# Side-chain swaps in a nanobody against a DUF3828 domain

The starting design is a 123-residue nanobody, modelled with CDR3, CDR2 and one face of its framework against helices and loops of the target, a DUF3828 domain-containing protein from Bacteroidota. All structures and outcomes described here are computed, and none comes from an experiment. Residues are numbered sequentially along each chain, not by an antibody scheme.

Target sequence: MRILFALFLVSLFSCTARQPTGAVLSPSTKQERVADYQAVYTAINDYVEAIYAVKPELIARSVDTELKKIGYYFNEEKESYRDNLPMTYDQLYSLAGKWNSEGDMANEDSPREIEVFEVNDKTAVGKLTATWGIDYFQLAKVGGSWKIKHIIWQSAPRN

Starting design: QVQLQESGGGLVQPGGSLRLSCAASGDFLSIKIVGWYRQAPGHQRELVAVKSSRGSITYTESVKGRFTISRDNARKMVYLQMNSLKPEDTAVYYCNAALPIGGGIRSMFIDYWGQGTQVTVSS

Predicted structure:
């Protein structure tokens, strides 16, 4: 009885001393999260650059084709919001080719404030403050790249 | 309403030229923005060129200096002159016309699309 227990503990102790625990996984995981953060930031920047600079190819690169986008726009004449304004991927892609086509809707001084709140192994959340207001993003890593899946937005907050 | 029909596609050797035409019917003069888009098999549709009513033109980077968009209101035509064609230009080309819709969402557009014309650049 005691001889088997002693042999078991010696075996376990020897194996434990040689186990490659922790160190290999932790550094590579941290490196991957930094790269993911940069990729998420780039996807949000692609979204605003696409619209400001008339580069809809950046929508194709950054936005999932199954996009769910809904917005809230303050109507100055009625002094109230228009609610639940949907936009599909195809409408967004087309908009990016047209919105600033005259160059008078946005320029180099227009707001472009990007905040990445959280990046996980599969999902992320961020915010853009742009000329039209505020966009909140939900992103996912699909096929090795980060794509915007959901947008909820509003016109500029009122005081 | 606007209806669009493309023509002028075909097979061309690398370095060759084609001129695409887009014939419009209906209320073409109300259209503020015209454009050309293309789609290769297995790829998403991409912008090639857009021309606004004030005459501003934007090209996708890969076609700058090679392609020219133009609009003829009298003939209700949109054109794409394609020079120095490359195999990567192979796609179905779509004519696009956009009517802005007003209100609080000034940047919304109604898009009209043609049926497409095939351009194939091969050796």
């Amino acid at each position: 009885m005691r001889i088997l227990f002693a042999l078991f503990l010696v075996s376990l102790f020897s194996c434990t001393a040689r186990q490659p625990t922790g160190a290999v996984l932790s550094p590579s995981t941290k490196q991957e999260r930094v790269a993911d953060y940069q990729a998420v930031y780039t996807a949000i920047n692609d979204y605003v650059e696409a619209i400001y600079a008339v580069k809809p190819e950046l929508i194709a690169r950054s936005v999932d084709t199954e996009l769910k986008k809904i917005g809230y726009y303050f109507n100055e004449e009625k002094e109230s919001y228009r609610d639940n304004l949907p936009m599909t991927y195809d409408q967004l892609y087309s908009l990016a080719g047209k919105w600033n086509s005259e160059g008078d809707m946005a320029n180099e001084d227009s707001p472009r404030e990007i905040e990445v709140f959280e990046v996980n192994d599969k999902t992320a959340v961020g915010k853009l403050t742009a000329t039209w207001g505020i966009d909140y993003f939900q992103l996912a890593k699909v096929g090795g790249s980060w794509k915007i899946k959901h947008i909820i937005w509003q016109s500029a907050p009122r005081n | 309403q606007v209806q669009l029909q493309e023509s002028g596609g075909g097979l061309v050797q690398p370095g060759g030229s084609l001129r695409l035409s887009c014939a419009a019917s209906g209320d073409f003069l109300s259209i503020k923005i015209v454009g050309w888009y293309r789609q290769a098999p297995g790829h998403q549709r991409e912008l090639v060129a857009v021309k606004s009513s004030r005459g501003s033109i934007t090209y996708t980077e890969s076609v700058k200096g090679r392609f020219t968009i133009s609009r003829d209101n009298a003939r209700k035509m949109v054109y794409l002159q394609m020079n120095s064609l490359k195999p990567e230009d192979t796609a179905v080309y779509y004519c696009n016309a956009a009517l802005p819709i007003g209100g609080g969402i000034r940047s919304m557009f109604i898009d009209y699309w043609g049926q497409g014309t095939q351009v194939t650049v091969s050796s």

The target's helical K98 lies amid binder side chains: I33, A98 and F109 pack against it, Y37 and N96 form hydrogen bonds with it, and D111 forms a salt bridge. In CDR2, binder S52, R54 and S56 gather around target E102, while T58 rests on target V54. Framework residues Y37, Q44, R45 and L47 meet target P56, Y89 and Y93.

## I105V, F109D and D111F

The first candidate alters CDR3. Binder I105 has no stable contact, F109 packs against target L95 and K98, and D111 pairs with target K98 and hydrogen-bonds to S94.

It ranks far lower than the starting design, and no reliable pose emerges. Losing both an aromatic cover and a counter-charge for K98 is a plausible cause, though the swaps cannot be separated.

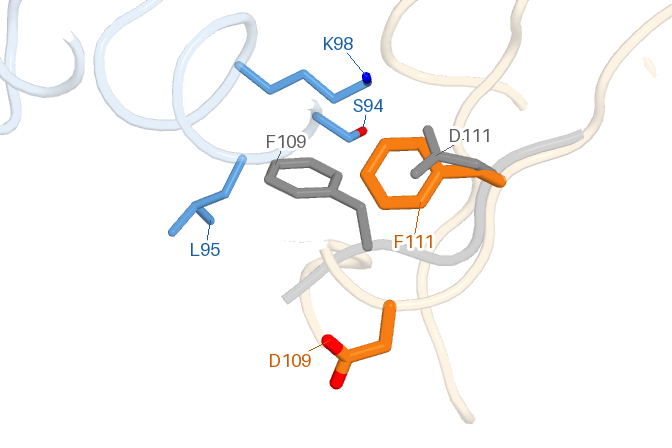
D111F and F109D, laid onto the earlier pose near target S94, L95 and K98, with old side chains gray, new ones orange and target residues blue. Throughout, dashed lines are the polar contacts of just the one model drawn; a bond that most other predictions lack is treated as absent in the text.

## S52N

Binder S52, in CDR2, lies against target E102 and hydrogen-bonds to it. With asparagine there, predicted affinity is much lower and the binder cannot be placed with confidence. Asparagine can also donate hydrogen bonds, so the likely difficulty is fitting a larger amide where a short hydroxyl serves.

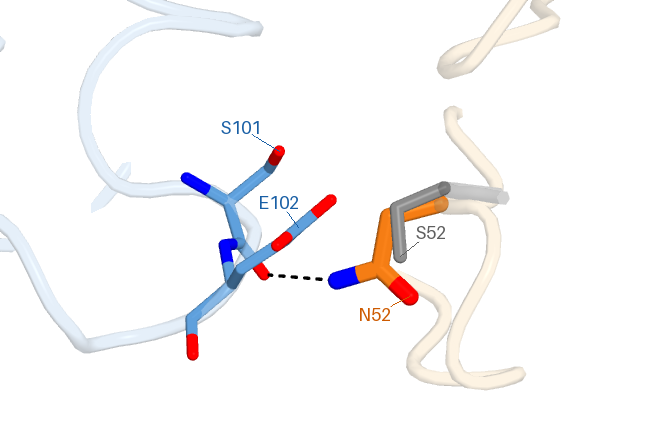
S52N beside target S101 and E102.

## R54E, G104N and S107D

Binder R54 packs on target E102 and forms a salt bridge with target D104. In CDR3, G104 grazes target Y73, and S107 packs against and hydrogen-bonds to target W99.

The candidate underperforms badly in silico, and its pose is uncertain. A glutamate facing the acidic target loop would probably be repelled, but either CDR3 swap could also contribute.

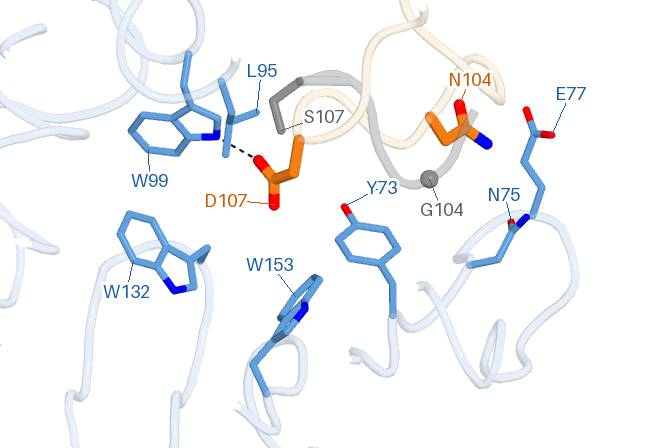
S107D and G104N, with target Y73, W99, W132 and W153 among the residues drawn.

## D111R

This swap reverses the charge of binder D111, the partner of target S94 and K98. The candidate ranks far below the starting design, with no dependable binding geometry. Because the swap stands alone, it points to a need for an acid here: arginine gives up the salt bridge and would bring a positive charge close to the lysine.

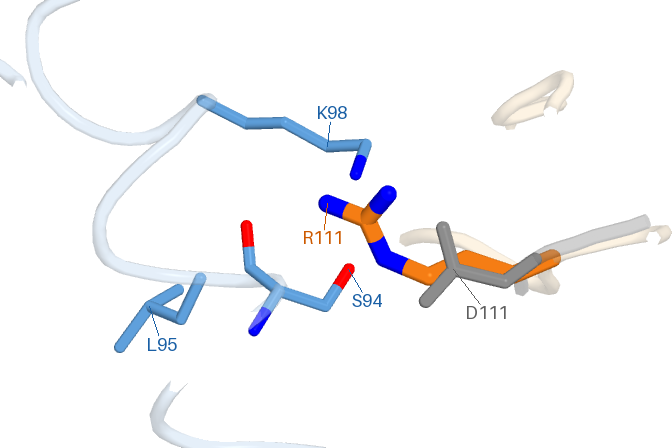
D111R, laid onto the earlier pose near target S94, L95 and K98.

## R54K and R106F

Binder R54 engages target E102 and D104, whereas R106 in CDR3 has no lasting contact. Predicted affinity is much higher, and this candidate becomes the best design so far.

F106 packs against target Y73, W132, W153 and S155. K54 keeps the positive charge and now pairs with target E102, while binder R45 loses its backbone hydrogen bond to target Y93. Burying a phenyl ring in a largely aromatic patch is the likeliest source of the gain, although neither swap is tested alone.

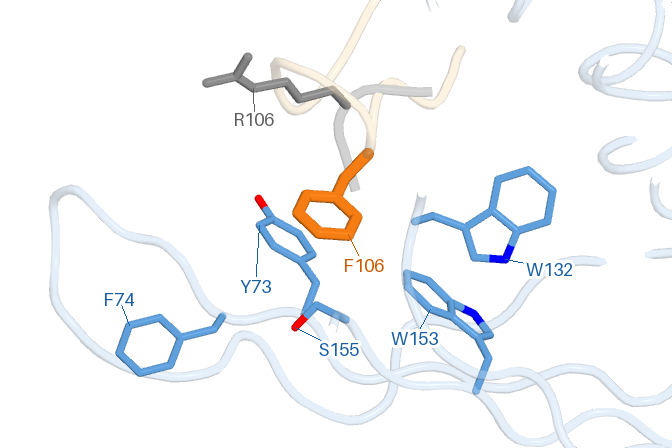
R106F near target Y73, F74, W132, W153 and S155, with the old binder laid onto the new pose.

## A98E and G102V

Binder A98 packs against target K98, and binder G102 makes no consistent contact. The candidate ranks far lower than the best design so far and yields no trustworthy pose.

An acid near a lysine might seem favorable, but glutamate may not fit this already crowded site. Alternatively, valine may restrict a loop conformation that glycine permits.

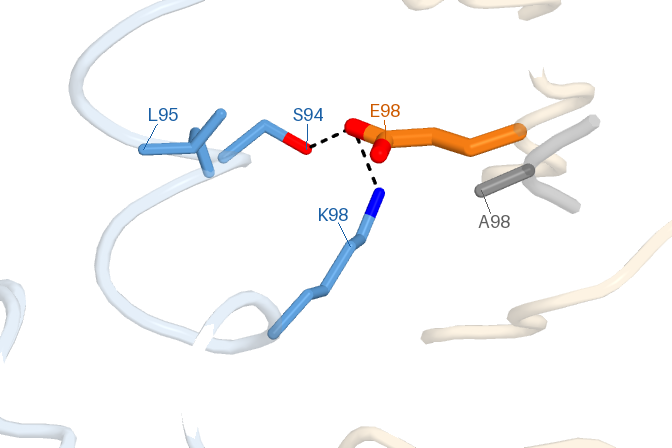
A98E near target S94, L95 and K98.

## N96S and I105A

Binder N96 hydrogen-bonds to target K98. In the best design so far, I105 packs against target M105, T131 and W132, and makes a backbone hydrogen bond to W99.

With both side chains shortened, the candidate underperforms in silico. S96 has no stable partner, and A105 only brushes target W99 and M105. Binder Y37 also loses its hydrogen bond to target K98, and F106 its packing on target S155. Both shortened residues probably lack the necessary reach.

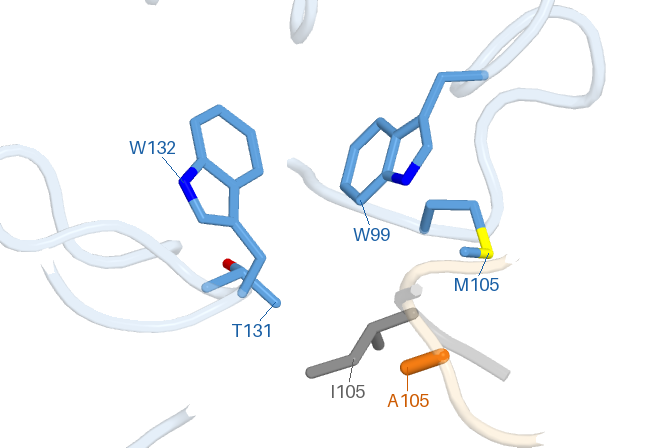
I105A near target W99, M105, T131 and W132.

## M108Y

Binder M108, in CDR3, makes only glancing contact with target M87 and L95. Tyrosine ranks higher and is carried forward.

Y108 itself only skims target R82, M87 and L95, but binder I105 gains packing against target W99. The stiffer side chain may help position the loop, since its direct contacts do little to explain the gain.

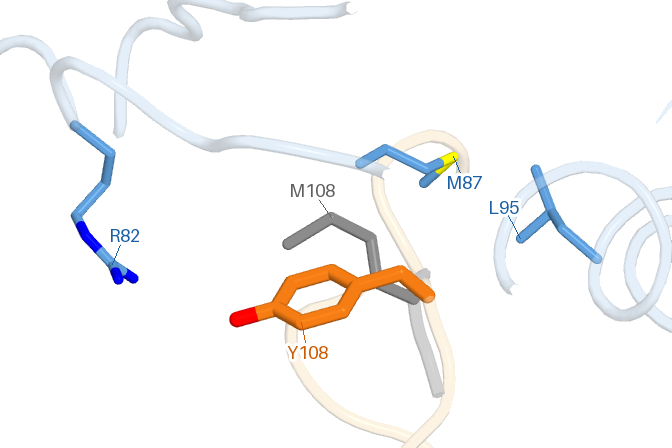
M108Y near target R82, M87 and L95.

## S56I

Binder S56 hydrogen-bonds to target E102. With isoleucine, predicted affinity is essentially unchanged, and the swap is not kept.

I56 packs against E102 instead. That glutamate gains a hydrogen bond from binder S53, along with a backbone hydrogen bond and a salt bridge from K54, which may offset the lost hydroxyl.

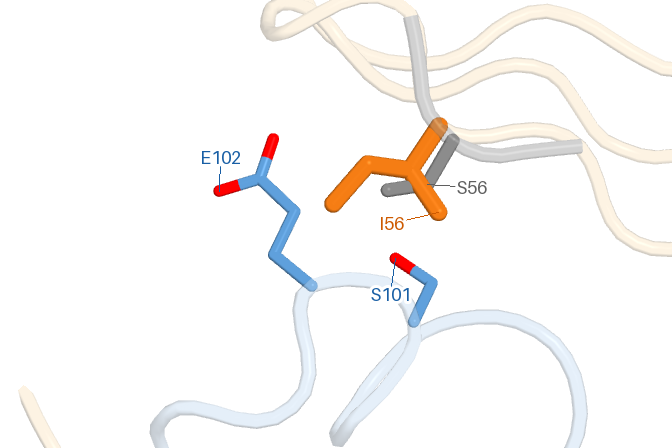
S56I beside target S101 and E102.

## S56I, I105V and S107T

Here S56I, at the residue bonded to target E102, joins two CDR3 swaps. Binder I105 packs on target W99 and T131, with a backbone hydrogen bond to W99, and S107 lightly touches target L95, W99 and M105.

The combination outperforms the best design so far in silico and replaces it. V105 keeps those contacts and adds target W132, while T107 remains peripheral. I56 packs on target E102, and K54 again makes its backbone hydrogen bond and salt bridge there; binder Q44 loses its hydrogen bond to target Y89. Since S56I alone is neutral, the gain probably involves the CDR3 swaps, perhaps through a closer fit of valine.

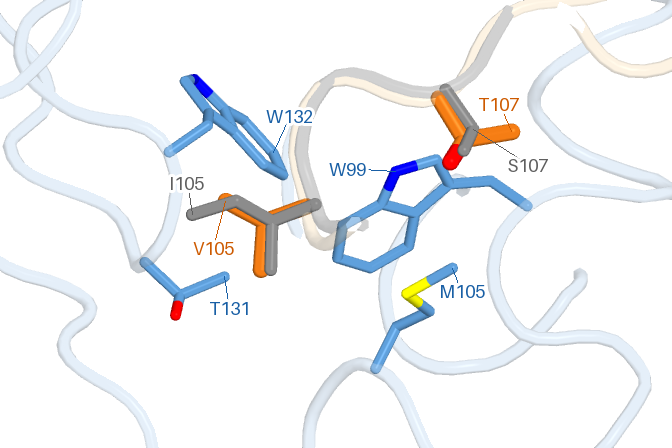
I105V and S107T near target W99, M105, T131 and W132.

## F106L and Y108F

Binder F106 sits against target Y73, W132, W153 and S155, and Y108 skims target R82, L85, M87 and L95. The candidate ranks about level with the best design so far and is not adopted.

L106 retains the same partners, and F108 packs against target Y73, M87 and W153. Leucine may be an adequate hydrophobic substitute, or the extra packing by F108 may conceal a loss.

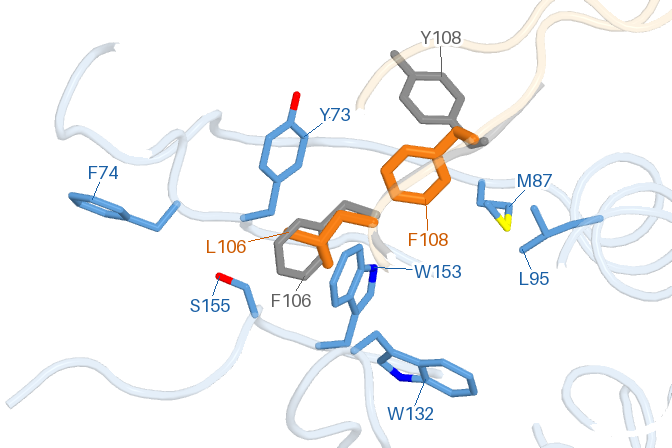
F106L and Y108F, with target Y73, M87, W132 and W153 among the residues drawn.

## T58A and F106L

This candidate pairs leucine at the aromatic patch with a swap of binder T58, which packs against target V54. Predicted affinity is lower.

A58 no longer holds that contact. L106 keeps the partners of F106, but binder V105 loses target W132. New hydrogen bonds, from binder Q44 to target Y89 and a backbone one between T107 and target W99, evidently do not compensate. The lost threonine packing is a reasonable suspect, though leucine may share the cost.

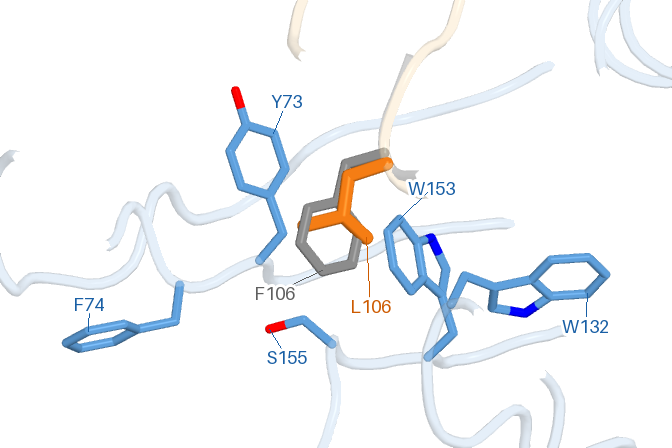
F106L near target Y73, F74, W132, W153 and S155.

## I56S, V105I and F106E

Two swaps restore starting residues: binder I56 packs on target E102, and V105 on target W99, T131 and W132. The third puts an acid in place of F106 at the aromatic patch.

The candidate ranks lower. E106 packs only against target Y73, I105 loses T131, S56 just grazes S101 and E102, and binder K54 loses its backbone hydrogen bond to E102. A carboxylate probably suits the aromatic surface poorly, but the reversions also undo part of an earlier favorable combination.

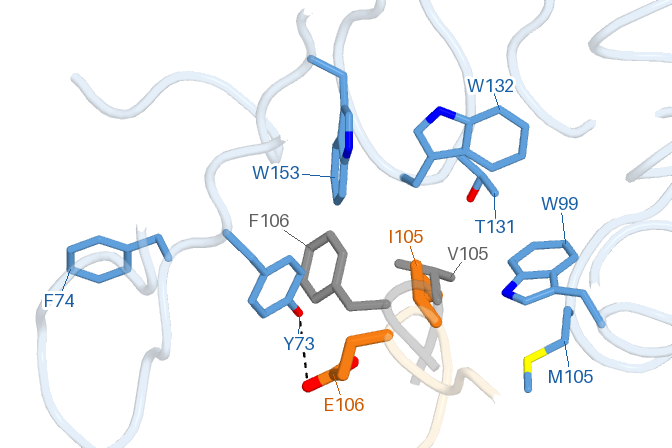
V105I and F106E, with target Y73, W99, T131, W132 and W153 among the residues drawn.

## F106L and T107D

Leucine again replaces binder F106 at the aromatic patch, now with a swap of T107, which lightly contacts target L95, W99 and M105. The candidate underperforms in silico by a wide margin.

D107 packs on target L95 and hydrogen-bonds to W99, and Y108 gains packing on target M87. However, L106 retains only target Y73 and W153, and V105 stops packing on W99. The other F106L candidates fare less badly, which suggests that aspartate is costly in these nonpolar surroundings despite its new contacts.

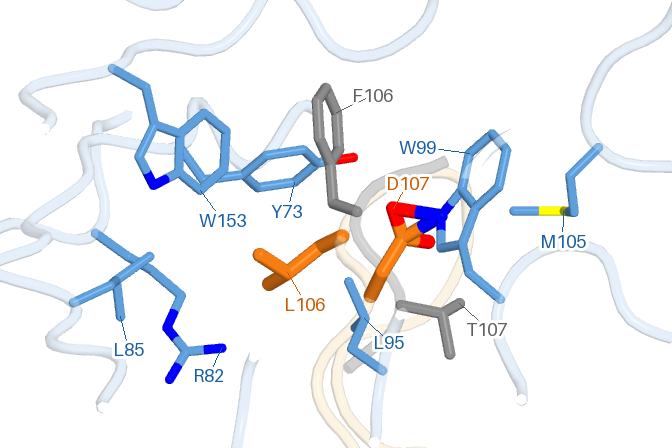
F106L and T107D, with target Y73, L95, W99, M105 and W153 among the residues drawn.

## K32R

Binder K32, in CDR1, has no persistent contact with the target. Arginine leaves predicted affinity about where it was and is not retained. It finds no partner either, as might be expected of a charge-preserving swap outside the interface.

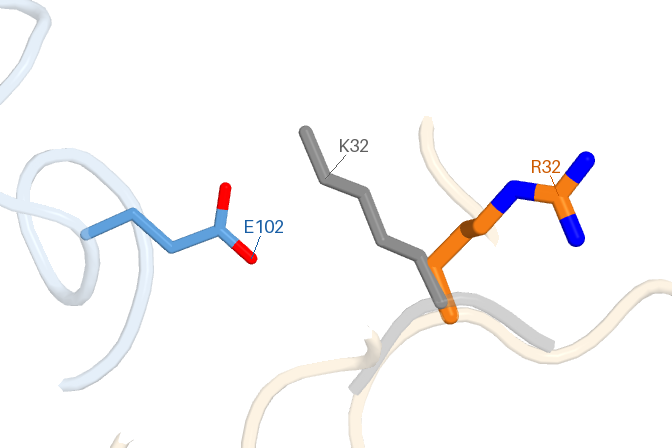
K32R shown with target E102.

## V50I and D111E

Binder V50 just reaches target G97, and D111 bonds to target S94 and K98. The candidate ranks about the same, so the best design so far stands.

I50 packs against target G97 and K98 without evident benefit. E111 preserves both the hydrogen bond and the salt bridge, suggesting that charge matters more here than exact length.

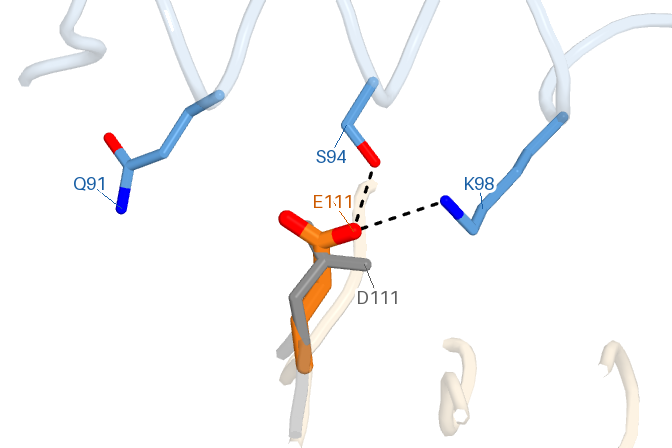
D111E near target Q91, S94 and K98.

## The final design

The best design overall comes from the S56I, I105V and S107T candidate, and also carries R54K, R106F and M108Y. It ranks far higher than the starting design, and its interface is predicted with confidence.

Final design: QVQLQESGGGLVQPGGSLRLSCAASGDFLSIKIVGWYRQAPGHQRELVAVKSSKGIITYTESVKGRFTISRDNARKMVYLQMNSLKPEDTAVYYCNAALPIGGGVFTYFIDYWGQGTQVTVSS

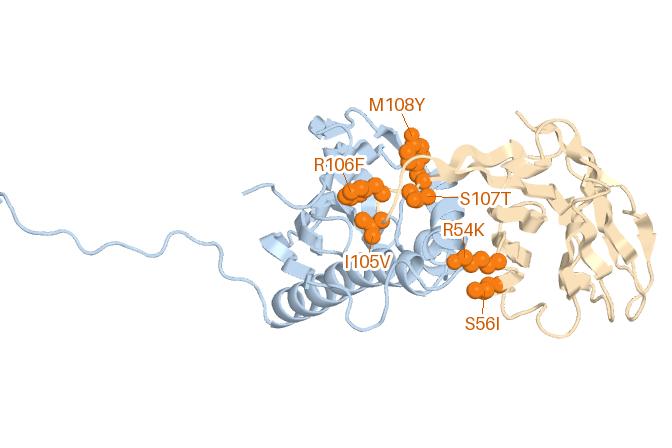
The final complex, with the target pale blue, the binder pale orange and side chains that differ from the start as orange spheres.

## What the target asks of a binder

Around target K98, the predictions favor an acid at binder position 111, hydrogen bonds from Y37 and N96, and nonpolar packing from I33, A98 and F109. At target E102, they favor a small serine at binder position 52 and a positive residue at 54, while 56 accepts serine or isoleucine. Binder T58 on target V54, and L47 on target P56 and Y93, complete this face.

The target's aromatic patch of Y73, W132 and W153 appears to want a large hydrophobic residue at binder position 106, with phenylalanine the best supported. The preferred neighbors are a branched hydrophobic residue at 105 against target W99, a small neutral residue at 107 and an aromatic ring at 108.

The clearest swaps to avoid are arginine at binder position 111 and asparagine at 52. Acids at 54, 98, 106, 107 or 109, and shortened side chains at 58, 96 or 105 (to alanine or serine), also appear only in lower-ranked candidates, although always alongside other swaps.